Side chains at an antibody interface with an Acinetobacter Cro/CI family regulator

The binder covers a largely polar surface on its target, a Cro/CI family transcriptional regulator from Acinetobacter. Helices present charged groups and an aromatic patch, while an adjoining loop offers asparagine, glycine and lysines. The binder is an antibody Fv. All structures and effects on binding described here come from computation, not experiment.

Target sequence: MSTSQIDEVVSYFGSQRKTATALDITQPTVNHMVSTGQVSVKSALIIQKRTNGKFKALDLCPELKNYFTELTVA

Starting design: VH: QVQLVQSGAEVKKPGASVKVSCKGSGYTFTDHTIHWVRQAPGQRLEWIGEINFEFIVPKYNQKFKGRVTLTVDISASTAYMELSSLRSEDTAVYYCARMNYYGSPRLDIWGQGTLVTVSS VL: DVVMTQSPLSLPVTPGEPASISCRSSQSLVSSSGSNELNWYLQKPGQSPQLLIYGVSNRASGVPDRFSGSGSGTDFTLKISRVEAEDVGVYYCMQDRFYPSTFGQGTKVEIK

A model of the two together, with the target as the first chain:
């Protein structure tokens, strides 16, 4: 695992601060996601929506694969 | 029918600006990003930039940064590319294209192209 | 910028014969999710580019199965199993892994 998907999301928006603004969350929350590589279900869905699907919630939060595959296929 | 329709050809003098429009129809315009690509005569395709409509986040090829501005009018389902300080080497056909991220990312629908000619 | 290099740049073909186009990237195109972000476009004379192949090997809607794509990492290939007259034009590979997205030089396929 070379680079987490959340690192790519931060690069897409330009910085952790810009990411926090774009997702309407705090910068400490973004930093937590970056440092741990863990993205909550809520954050994953927001990221997918705000990036027009460039980043998939199922890729950001793998736990969704077991429960929500149908929701992301539609 | 899904399509992107661009504004007509433009003839400009060096130093001027041009604004090309790209109107989408047949799909939910805000569900996709619009990318801009140009092709000078006999040259390869060149990516100019993209704009996300959900959040209105433009990204630019640094080659054009400072001279290109991407905007959108969501109510008109229309994207715009404005290129300023035109030079003769900016003569090209300018395309808009829709990015589809469902599955692997790809430019699946292209506008017809807009010829911009810059001559003194 | 990621440099995309196609070969050959000119490909005269006899109708009914196979054709093969190579595309090499200066950096690996494997994304963090493991997919390769490499697409192929055809620009027929006087037309806009049209999508042929996306994600290395997936045919776009309406693209005949005589077109296939393969490869991974830095080396990719587009194949036409039996070239038809309607297949003439310039073929471009495109990477969308890194900003800015970049295209190859194009391969002009023509009937000899």
């Amino acid at each position: 695992m070379s680079t987490s998907q959340i690192d790519e999301v931060v690069s897409y928006f330009g910085s952790q601060r810009k990411t926090a603004t774009a997702l309407d969350i705090t910068q400490p929350t973004v930093n937590h996601m970056v440092s741990t590589g863990q993205v909550s279900v809520k954050s994953a869905l927001i990221i997918q929506k705000r990036t027009n699907g460039k980043f998939k919630a199922l890729d950001l939060c793998p736990e969704l694969k077991n429960y929500f595959t149908e929701l992301t296929v539609a | 029918q899904v399509q992107l329709v661009q504004s007509g050809a433009e003839v400009k003098k060096p130093g001027a600006s041009v604004k090309v429009s790209c109107k989408g129809s047949g799909y939910t315009f805000t569900d996709h990003t619009i990318h801009w690509v140009r092709q000078a005569p006999g040259q390869r395709l060149e990516w100019i930039g993209e704009i996300n409509f959900e959040f209105i986040v433009p990204k630019y090829n640094q080659k054009f940064k400072g001279r290109v501005t991407l905007t959108v009018d969501i109510s008109a389902s229309t994207a715009y590319m404005e290129l300023s300080s035109l030079r003769s080497e900016d003569t090209a056909v300018y395309y808009c294209a829709r990015m589809n991220y469902y599955g692997s990312p790809r430019l699946d629908i292209w506008g017809q192209g807009t010829l911009v000619t810059v001559s003194s | 910028d990621v440099v995309m290099t196609q070969s050959p740049l000119s490909l005269p073909v006899t109708p009914g014969e196979p054709a093969s186009i190579s595309c090499r990237s200066s950096q690996s195109l494997v994304s963090s999710s493991g997919s390769n972000e490499l697409n192929w476009y055809l620009q027929k004379p006087g037309q806009s580019p049209q999508l042929l192949i996306y994600g290395v090997s997936n045919r776009a809607s309406g693209v005949p199965d005589r077109f296939s794509g393969s490869g991974s990492g830095t080396d990719f290939t587009l194949k036409i199993s039996r070239v038809e007259a309607e297949d003439v034009g310039v073929y471009y590979c495109m990477q969308d892994r890194f900003y800015p997205s970049t295209f190859g030089q194009g391969t002009k396929v023509e009937i000899k």

The prefixes H: and L: mark the antibody's heavy and light chains, and unprefixed residues belong to the target. Numbering is sequential along each chain.

At the start, H:Asn52 hydrogen-bonds to Tyr12, the target's own Asn52 and the Arg50 backbone. H:Tyr101 rests against Gly53 and Lys54, and L:Arg97 forms a salt bridge with Glu8. Each step is compared with the working design, the best sequence so far.

1. With arginine in place of L:Ser32, predicted binding is about the same. The serine, in CDR-L1, hydrogen-bonds to Gln5. Arginine instead bonds to the Thr3 backbone and lies along Thr3, Ser4 and Gln5, while H:Tyr101 gains a hydrogen bond to Lys54. The cost of ordering a long, flexible side chain may offset the added contact. Serine stays.

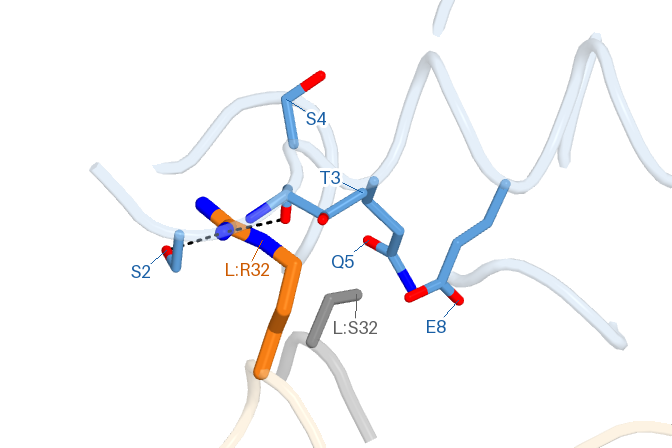
Arginine (orange) in place of L:Ser32 (gray), with target residues including Thr3, Ser4 and Gln5 in blue. In every panel, a dashed line is a polar contact in that particular model; the description keeps to bonds found in a majority of the models.

2. Tyrosine in place of H:His32 reduces predicted binding. This CDR-H1 histidine only grazes Asn52, and the variant cannot be placed reliably on the target, so the contacts leave the loss unexplained. The histidine is retained.

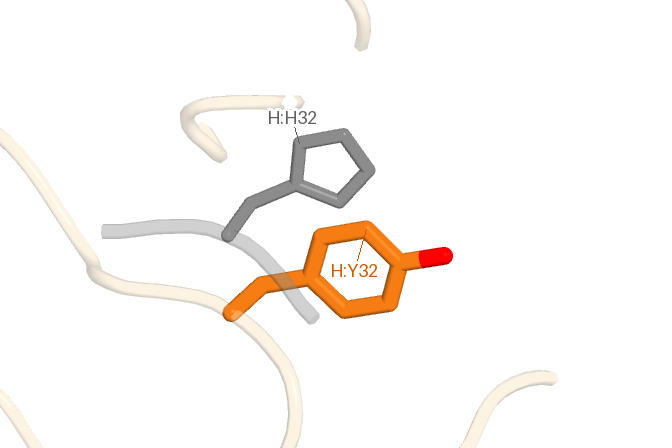
Tyrosine in place of H:His32, with no target residue near enough to draw.

3. Tyrosine in place of H:Asn52 comes with glutamine in place of H:Tyr101, and predicted binding is reduced. The variant's pose is uncertain. A bulky ring may disrupt the asparagine's hydrogen bonds, or glutamine may cover Gly53 and Lys54 less well than a flat tyrosine ring. Neither substitution is kept.

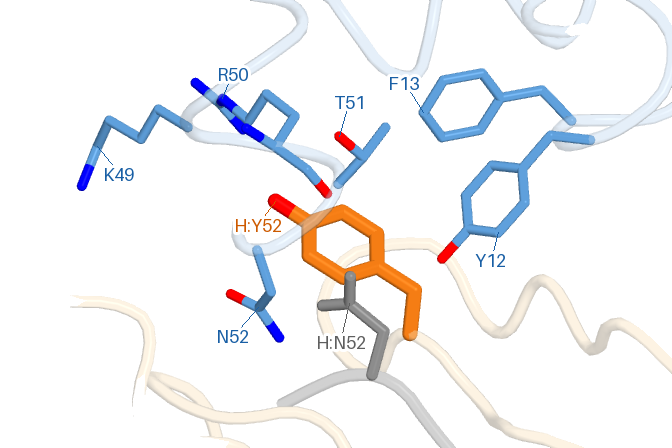
Tyrosine in place of H:Asn52, shown with Tyr12, Phe13, Arg50 and Asn52.

4. Arginine in place of H:Phe55 and threonine in place of L:Ser33 leave predicted binding essentially unchanged. The phenylalanine sits against Ala22, whereas arginine finds no lasting partner. Threonine packs against Gln5 and Asp59, where serine only brushes Asp59. A loss on one chain may balance a gain on the other, and the working design stands.

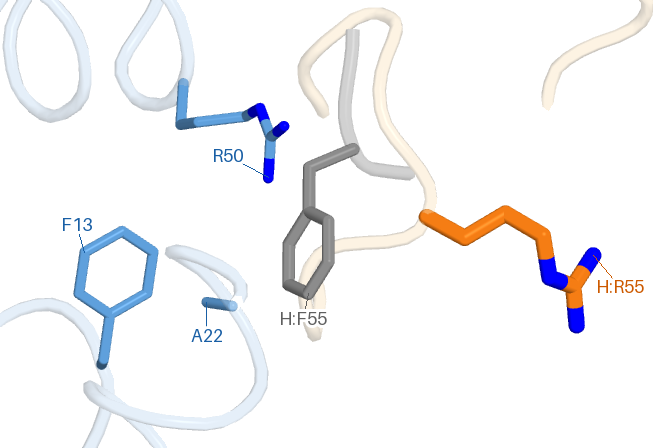
Arginine in place of H:Phe55, shown with Phe13, Ala22 and Arg50.

5. This step puts tyrosine in place of H:Gly103 and phenylalanine in place of L:Leu38, with no appreciable change in predicted binding. The glycine has marginal contact with Lys56, and the leucine has no regular target partner. Without a dependable pose, it is unclear how the rings are accommodated. Both are set aside.

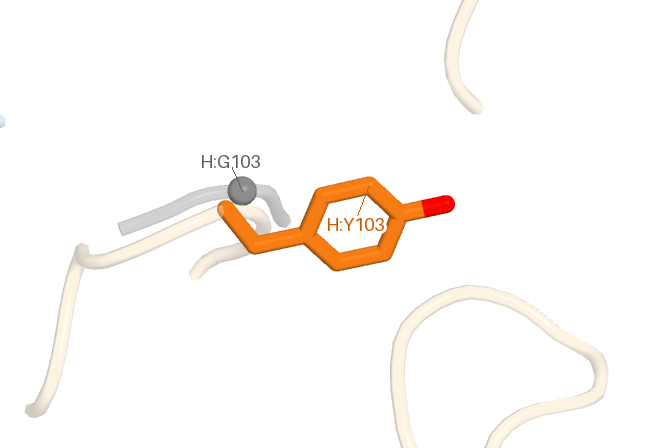
Tyrosine in place of H:Gly103, with no target residue within drawing range.

6. With tyrosine in place of L:Ser101, predicted binding is improved. The short CDR-L3 serine has no stable contact, but tyrosine hydrogen-bonds to Lys54, and L:Ser33 settles against Asp59. The ring probably acts as a rigid spacer that carries a hydroxyl out to the lysine. This variant becomes the working design.

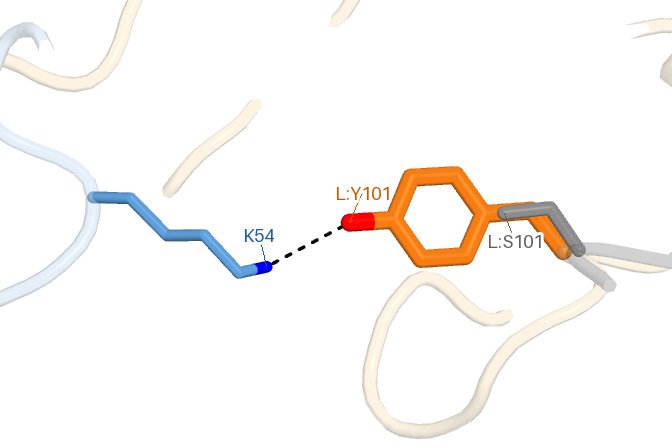
Tyrosine in place of L:Ser101, shown with Lys54.

7. Isoleucine in place of H:Tyr101, together with valine in place of H:Tyr102, reduces predicted binding. The first tyrosine covers Gly53 and Lys54 and bonds through its backbone to Lys56, while the second has no persistent contact. Branched aliphatic side chains might fit the target less well or reshape CDR-H3, but the model is too uncertain to tell. Both tyrosines remain.

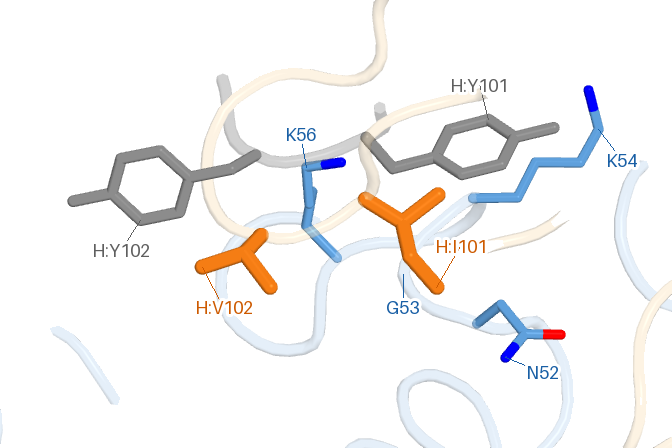
Isoleucine in place of H:Tyr101 and valine in place of H:Tyr102, overlaid on the earlier pose with Asn52, Gly53, Lys54 and Lys56.

8. Aspartate goes in place of H:Thr33 and tyrosine in place of H:Gly103; predicted binding is reduced. Aspartate turns packing against Asn52 into a hydrogen bond. However, the glycine backbone bonds to Lys56 in the working design, and tyrosine hardly reaches that residue. Bonds from H:Asn52 to Asn52 and from L:Ser32 to Glu8 also disappear. These losses plausibly outweigh the gain, and the pair is dropped.

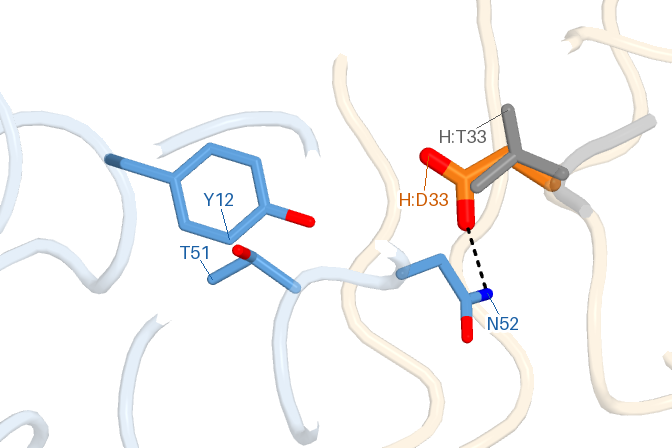
Aspartate in place of H:Thr33, shown with Tyr12, Thr51 and Asn52.

9. With tyrosine in place of H:Phe53 and glutamate in place of L:Tyr101, predicted binding is greatly reduced. The phenylalanine only skims Asn52, whereas L:Tyr101 bonds to Lys54. Losing the tyrosine's reach is a reasonable suspect, even though glutamate could in principle attract lysine. With paired substitutions and no trustworthy pose, the cause stays open. Neither is adopted.

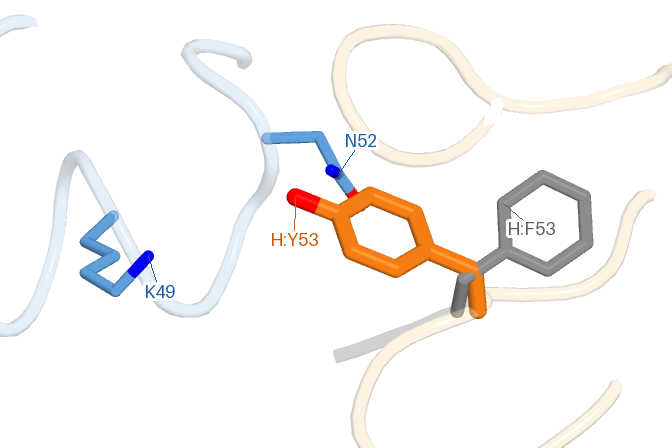
Tyrosine in place of H:Phe53, overlaid on the earlier pose with Lys49 and Asn52.

10. Aspartate in place of H:Thr33, now with isoleucine in place of H:Phe53, improves predicted binding. Where threonine simply lies against Asn52, the carboxylate hydrogen-bonds to both Asn52 and Tyr12. Isoleucine gives up phenylalanine's faint contact. Elsewhere, H:Val57 meets Phe13, H:Tyr101 meets Asn52 and L:Tyr99 bonds to Lys54, while H:Thr30 and H:Asn52 lose their bonds to Asn52 and H:Glu54 leaves Arg50. Since step 8 contains the same aspartate, the accompanying substitution evidently matters. Both are carried forward.

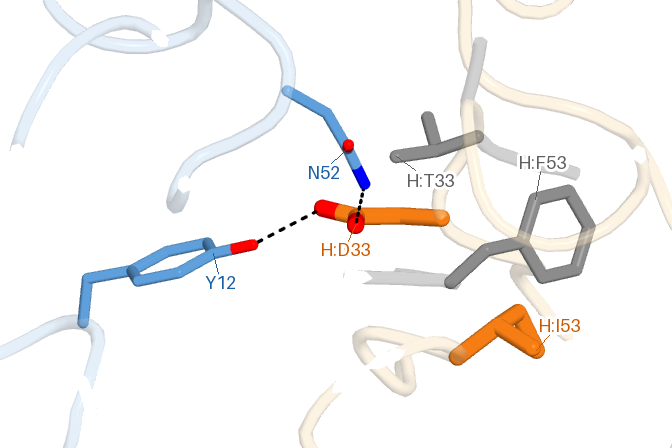
Aspartate in place of H:Thr33 and isoleucine in place of H:Phe53, shown with Tyr12 and Asn52.

11. Valine in place of H:Tyr102 and glycine in place of H:Ser104 sharply reduce predicted binding. Neither original residue holds the target steadily, and the variant has no reliable pose, so contacts offer no explanation. These residues may support the shape of CDR-H3. The working design keeps both.

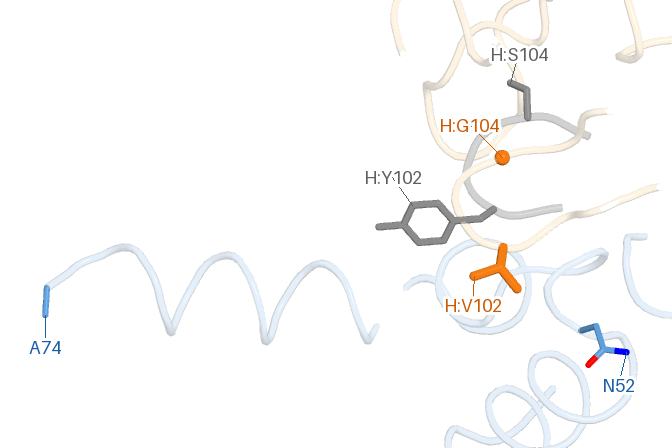
Valine in place of H:Tyr102 and glycine in place of H:Ser104, shown with Asn52 and Ala74.

12. Lysine in place of H:Asp31 is paired with glutamate in place of L:Tyr99, and predicted binding is reduced. The lysine backbone bonds to Asn52, which the aspartate scarcely touches, but glutamate loses the tyrosine's bond to Lys54. The binder also shifts: H:Asp33 loses its bond to Asn52, and H:Asn52 trades its bonds to Tyr12 and the Arg50 backbone for packing against Tyr12 and a bond to its backbone. This arrangement appears less favorable and is not kept.

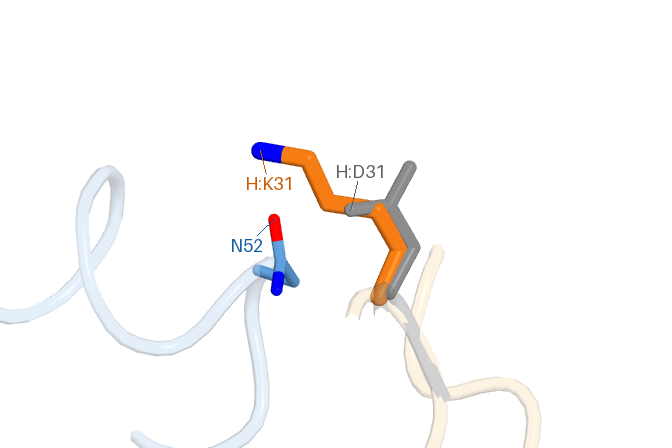
Lysine in place of H:Asp31, shown with Asn52 and with the earlier binder overlaid on the new pose.

13. Isoleucine in place of H:Pro58 gives improved predicted binding. Neither residue makes sustained contact with the target, but the neighbors change: H:Val57 now packs against Tyr12 and H:Lys59 bonds to the Tyr12 backbone, although H:Asp33 loses its Tyr12 bond. Removing proline's backbone constraint may let this stretch of CDR-H2 fit the helix more closely. Isoleucine joins the working design.

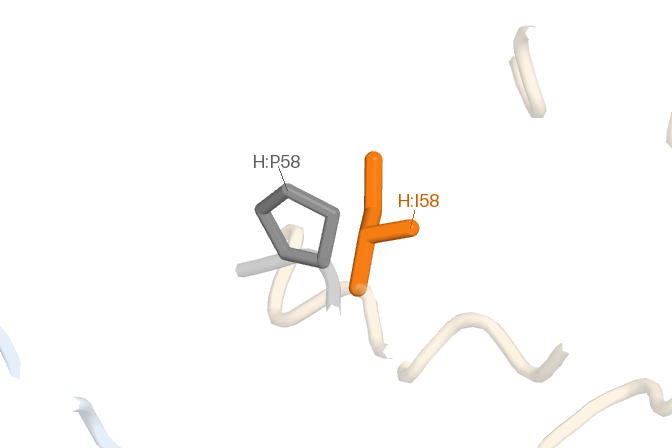
Isoleucine in place of H:Pro58, with no target residue close enough to show.

14. With lysine in place of H:Glu54 and valine in place of H:Phe55, predicted binding is improved. The glutamate has no settled partner, whereas lysine hydrogen-bonds to the Lys49 backbone and to Asn52. Valine preserves the packing that phenylalanine now makes against Arg50, and the H:Thr30 backbone regains its bond to Asn52. Unlike glutamate, lysine can donate to a backbone carbonyl, which may explain the gain, though its effect is not isolated. Both substitutions are kept.

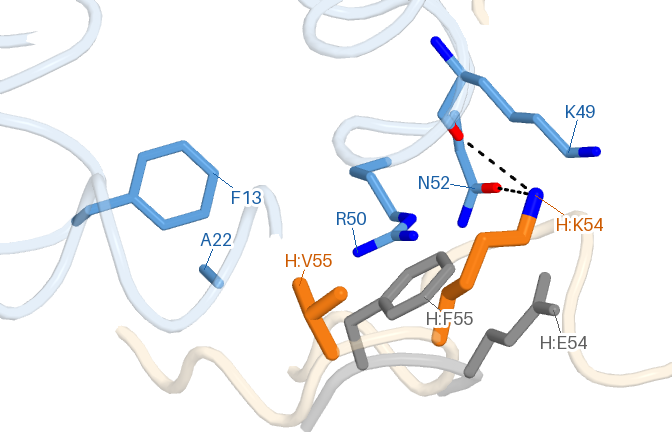
Lysine in place of H:Glu54 and valine in place of H:Phe55, shown with Phe13, Ala22, Lys49, Arg50 and Asn52.

15. Serine in place of H:Thr30 and leucine in place of H:Asp33 leave predicted binding greatly reduced. Both original residues hydrogen-bond to Asn52, the threonine through its backbone. Serine loses steady contact, and nonpolar leucine merely rests against Asn52. H:Lys54 also loses its bonds, and L:Tyr99 takes over packing against Lys54 from H:Tyr101. Breakdown of the polar network around Asn52 is the likely cause, and the variant is discarded.

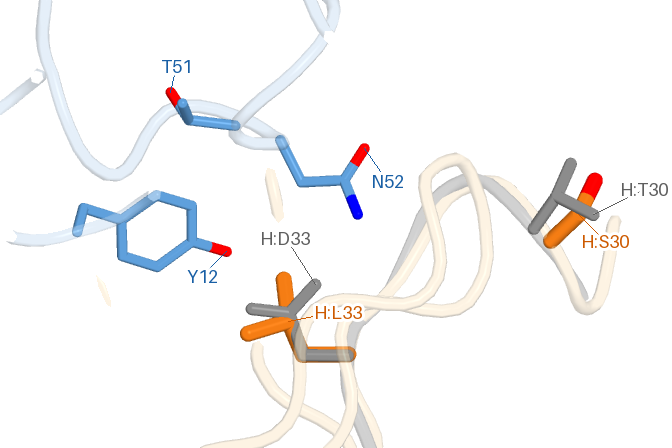
Serine in place of H:Thr30 and leucine in place of H:Asp33, shown with Tyr12, Thr51 and Asn52.

16. Threonine in place of H:Gly103, with aspartate in place of L:Ser32, reduces predicted binding. Glycine's backbone bond to Lys56 is lost. Serine's hydrogen bond and packing at Gln5 give way to a carboxylate near Glu8, where repulsion is expected. Either change could contribute, and neither is carried forward.

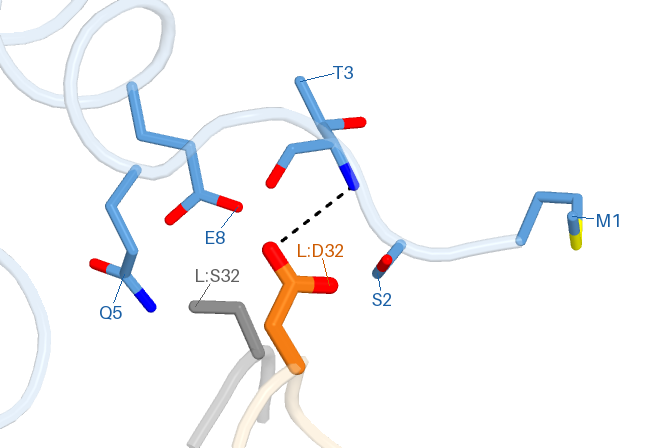
Aspartate in place of L:Ser32, shown with Thr3, Gln5 and Glu8.

17. With proline in place of H:Tyr101 and alanine in place of H:Gly103, predicted binding is reduced. Both backbone bonds to Lys56 survive, and proline still touches Asn52 and Gly53, but it lacks tyrosine's contact with Lys54. New packing of L:Tyr99 against Lys54 and H:Lys54 against Arg50 apparently does not compensate. The missing ring or a stiffer loop may be responsible, and the working design stays as it is.

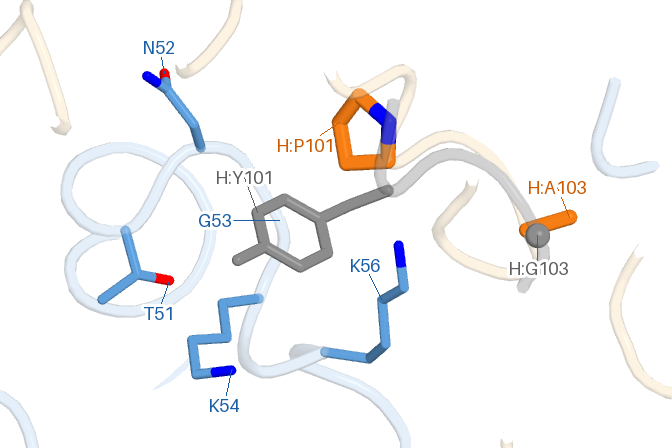
Proline in place of H:Tyr101 and alanine in place of H:Gly103, shown with Asn52, Gly53, Lys54 and Lys56.

The best design overall comes from step 14 and carries L:Tyr101, H:Asp33, H:Ile53, H:Lys54, H:Val55 and H:Ile58. Its predicted binding is greatly improved over the start, and its interface is modelled with confidence.

Final design: VH: QVQLVQSGAEVKKPGASVKVSCKGSGYTFTDHDIHWVRQAPGQRLEWIGEINIKVIVIKYNQKFKGRVTLTVDISASTAYMELSSLRSEDTAVYYCARMNYYGSPRLDIWGQGTLVTVSS VL: DVVMTQSPLSLPVTPGEPASISCRSSQSLVSSSGSNELNWYLQKPGQSPQLLIYGVSNRASGVPDRFSGSGSGTDFTLKISRVEAEDVGVYYCMQDRFYPYTFGQGTKVEIK

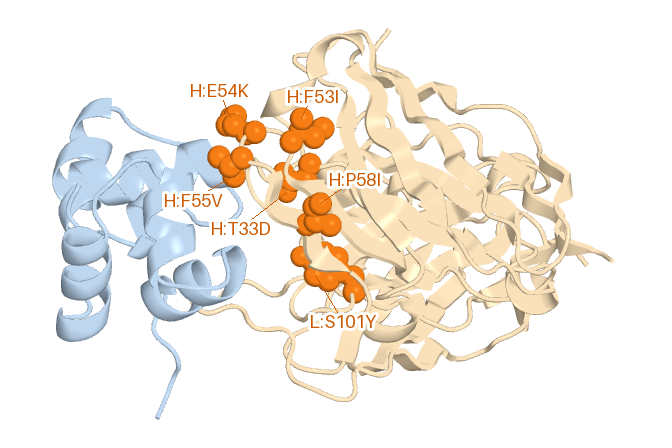
The final complex, with the target pale blue, the binder pale orange and side chains that differ from the start as orange spheres.

For this target, the predictions favor hydrogen-bonding partners around Asn52: a carboxylate at H:Asp33, the H:Thr30 backbone, and a long donor at H:Lys54 that also reaches the Lys49 backbone. Around the target's Lys54 they favor tyrosines, with L:Tyr99 and L:Tyr101 supplying hydrogen bonds and H:Tyr101 covering the loop. The backbones of H:Tyr101 and H:Gly103 hold Lys56. Glycine is the safer choice at the latter position, although one variant with tyrosine there is predicted to bind about as well.

On the helices, the favored arrangement has compact, polar H:Asn52 bridging Tyr12 and Arg50, with small hydrophobic side chains at H:Val55 against Arg50 and H:Val57 against Tyr12 and Phe13. H:Lys59 donates to the Ser11 and Tyr12 backbone, and isoleucine is preferred to proline just before it. L:Ser32 bonds to Gln5, and positively charged L:Arg97 pairs with Glu8.

The predictions argue against glutamate in place of the light-chain tyrosines, an acid near Glu8, leucine in place of H:Asp33, tyrosine in place of H:His32 or H:Asn52, and removal of the rings at H:Tyr101 and H:Tyr102. Except for H:His32, these cautions rest on paired substitutions, so they apply most firmly to the combinations tried.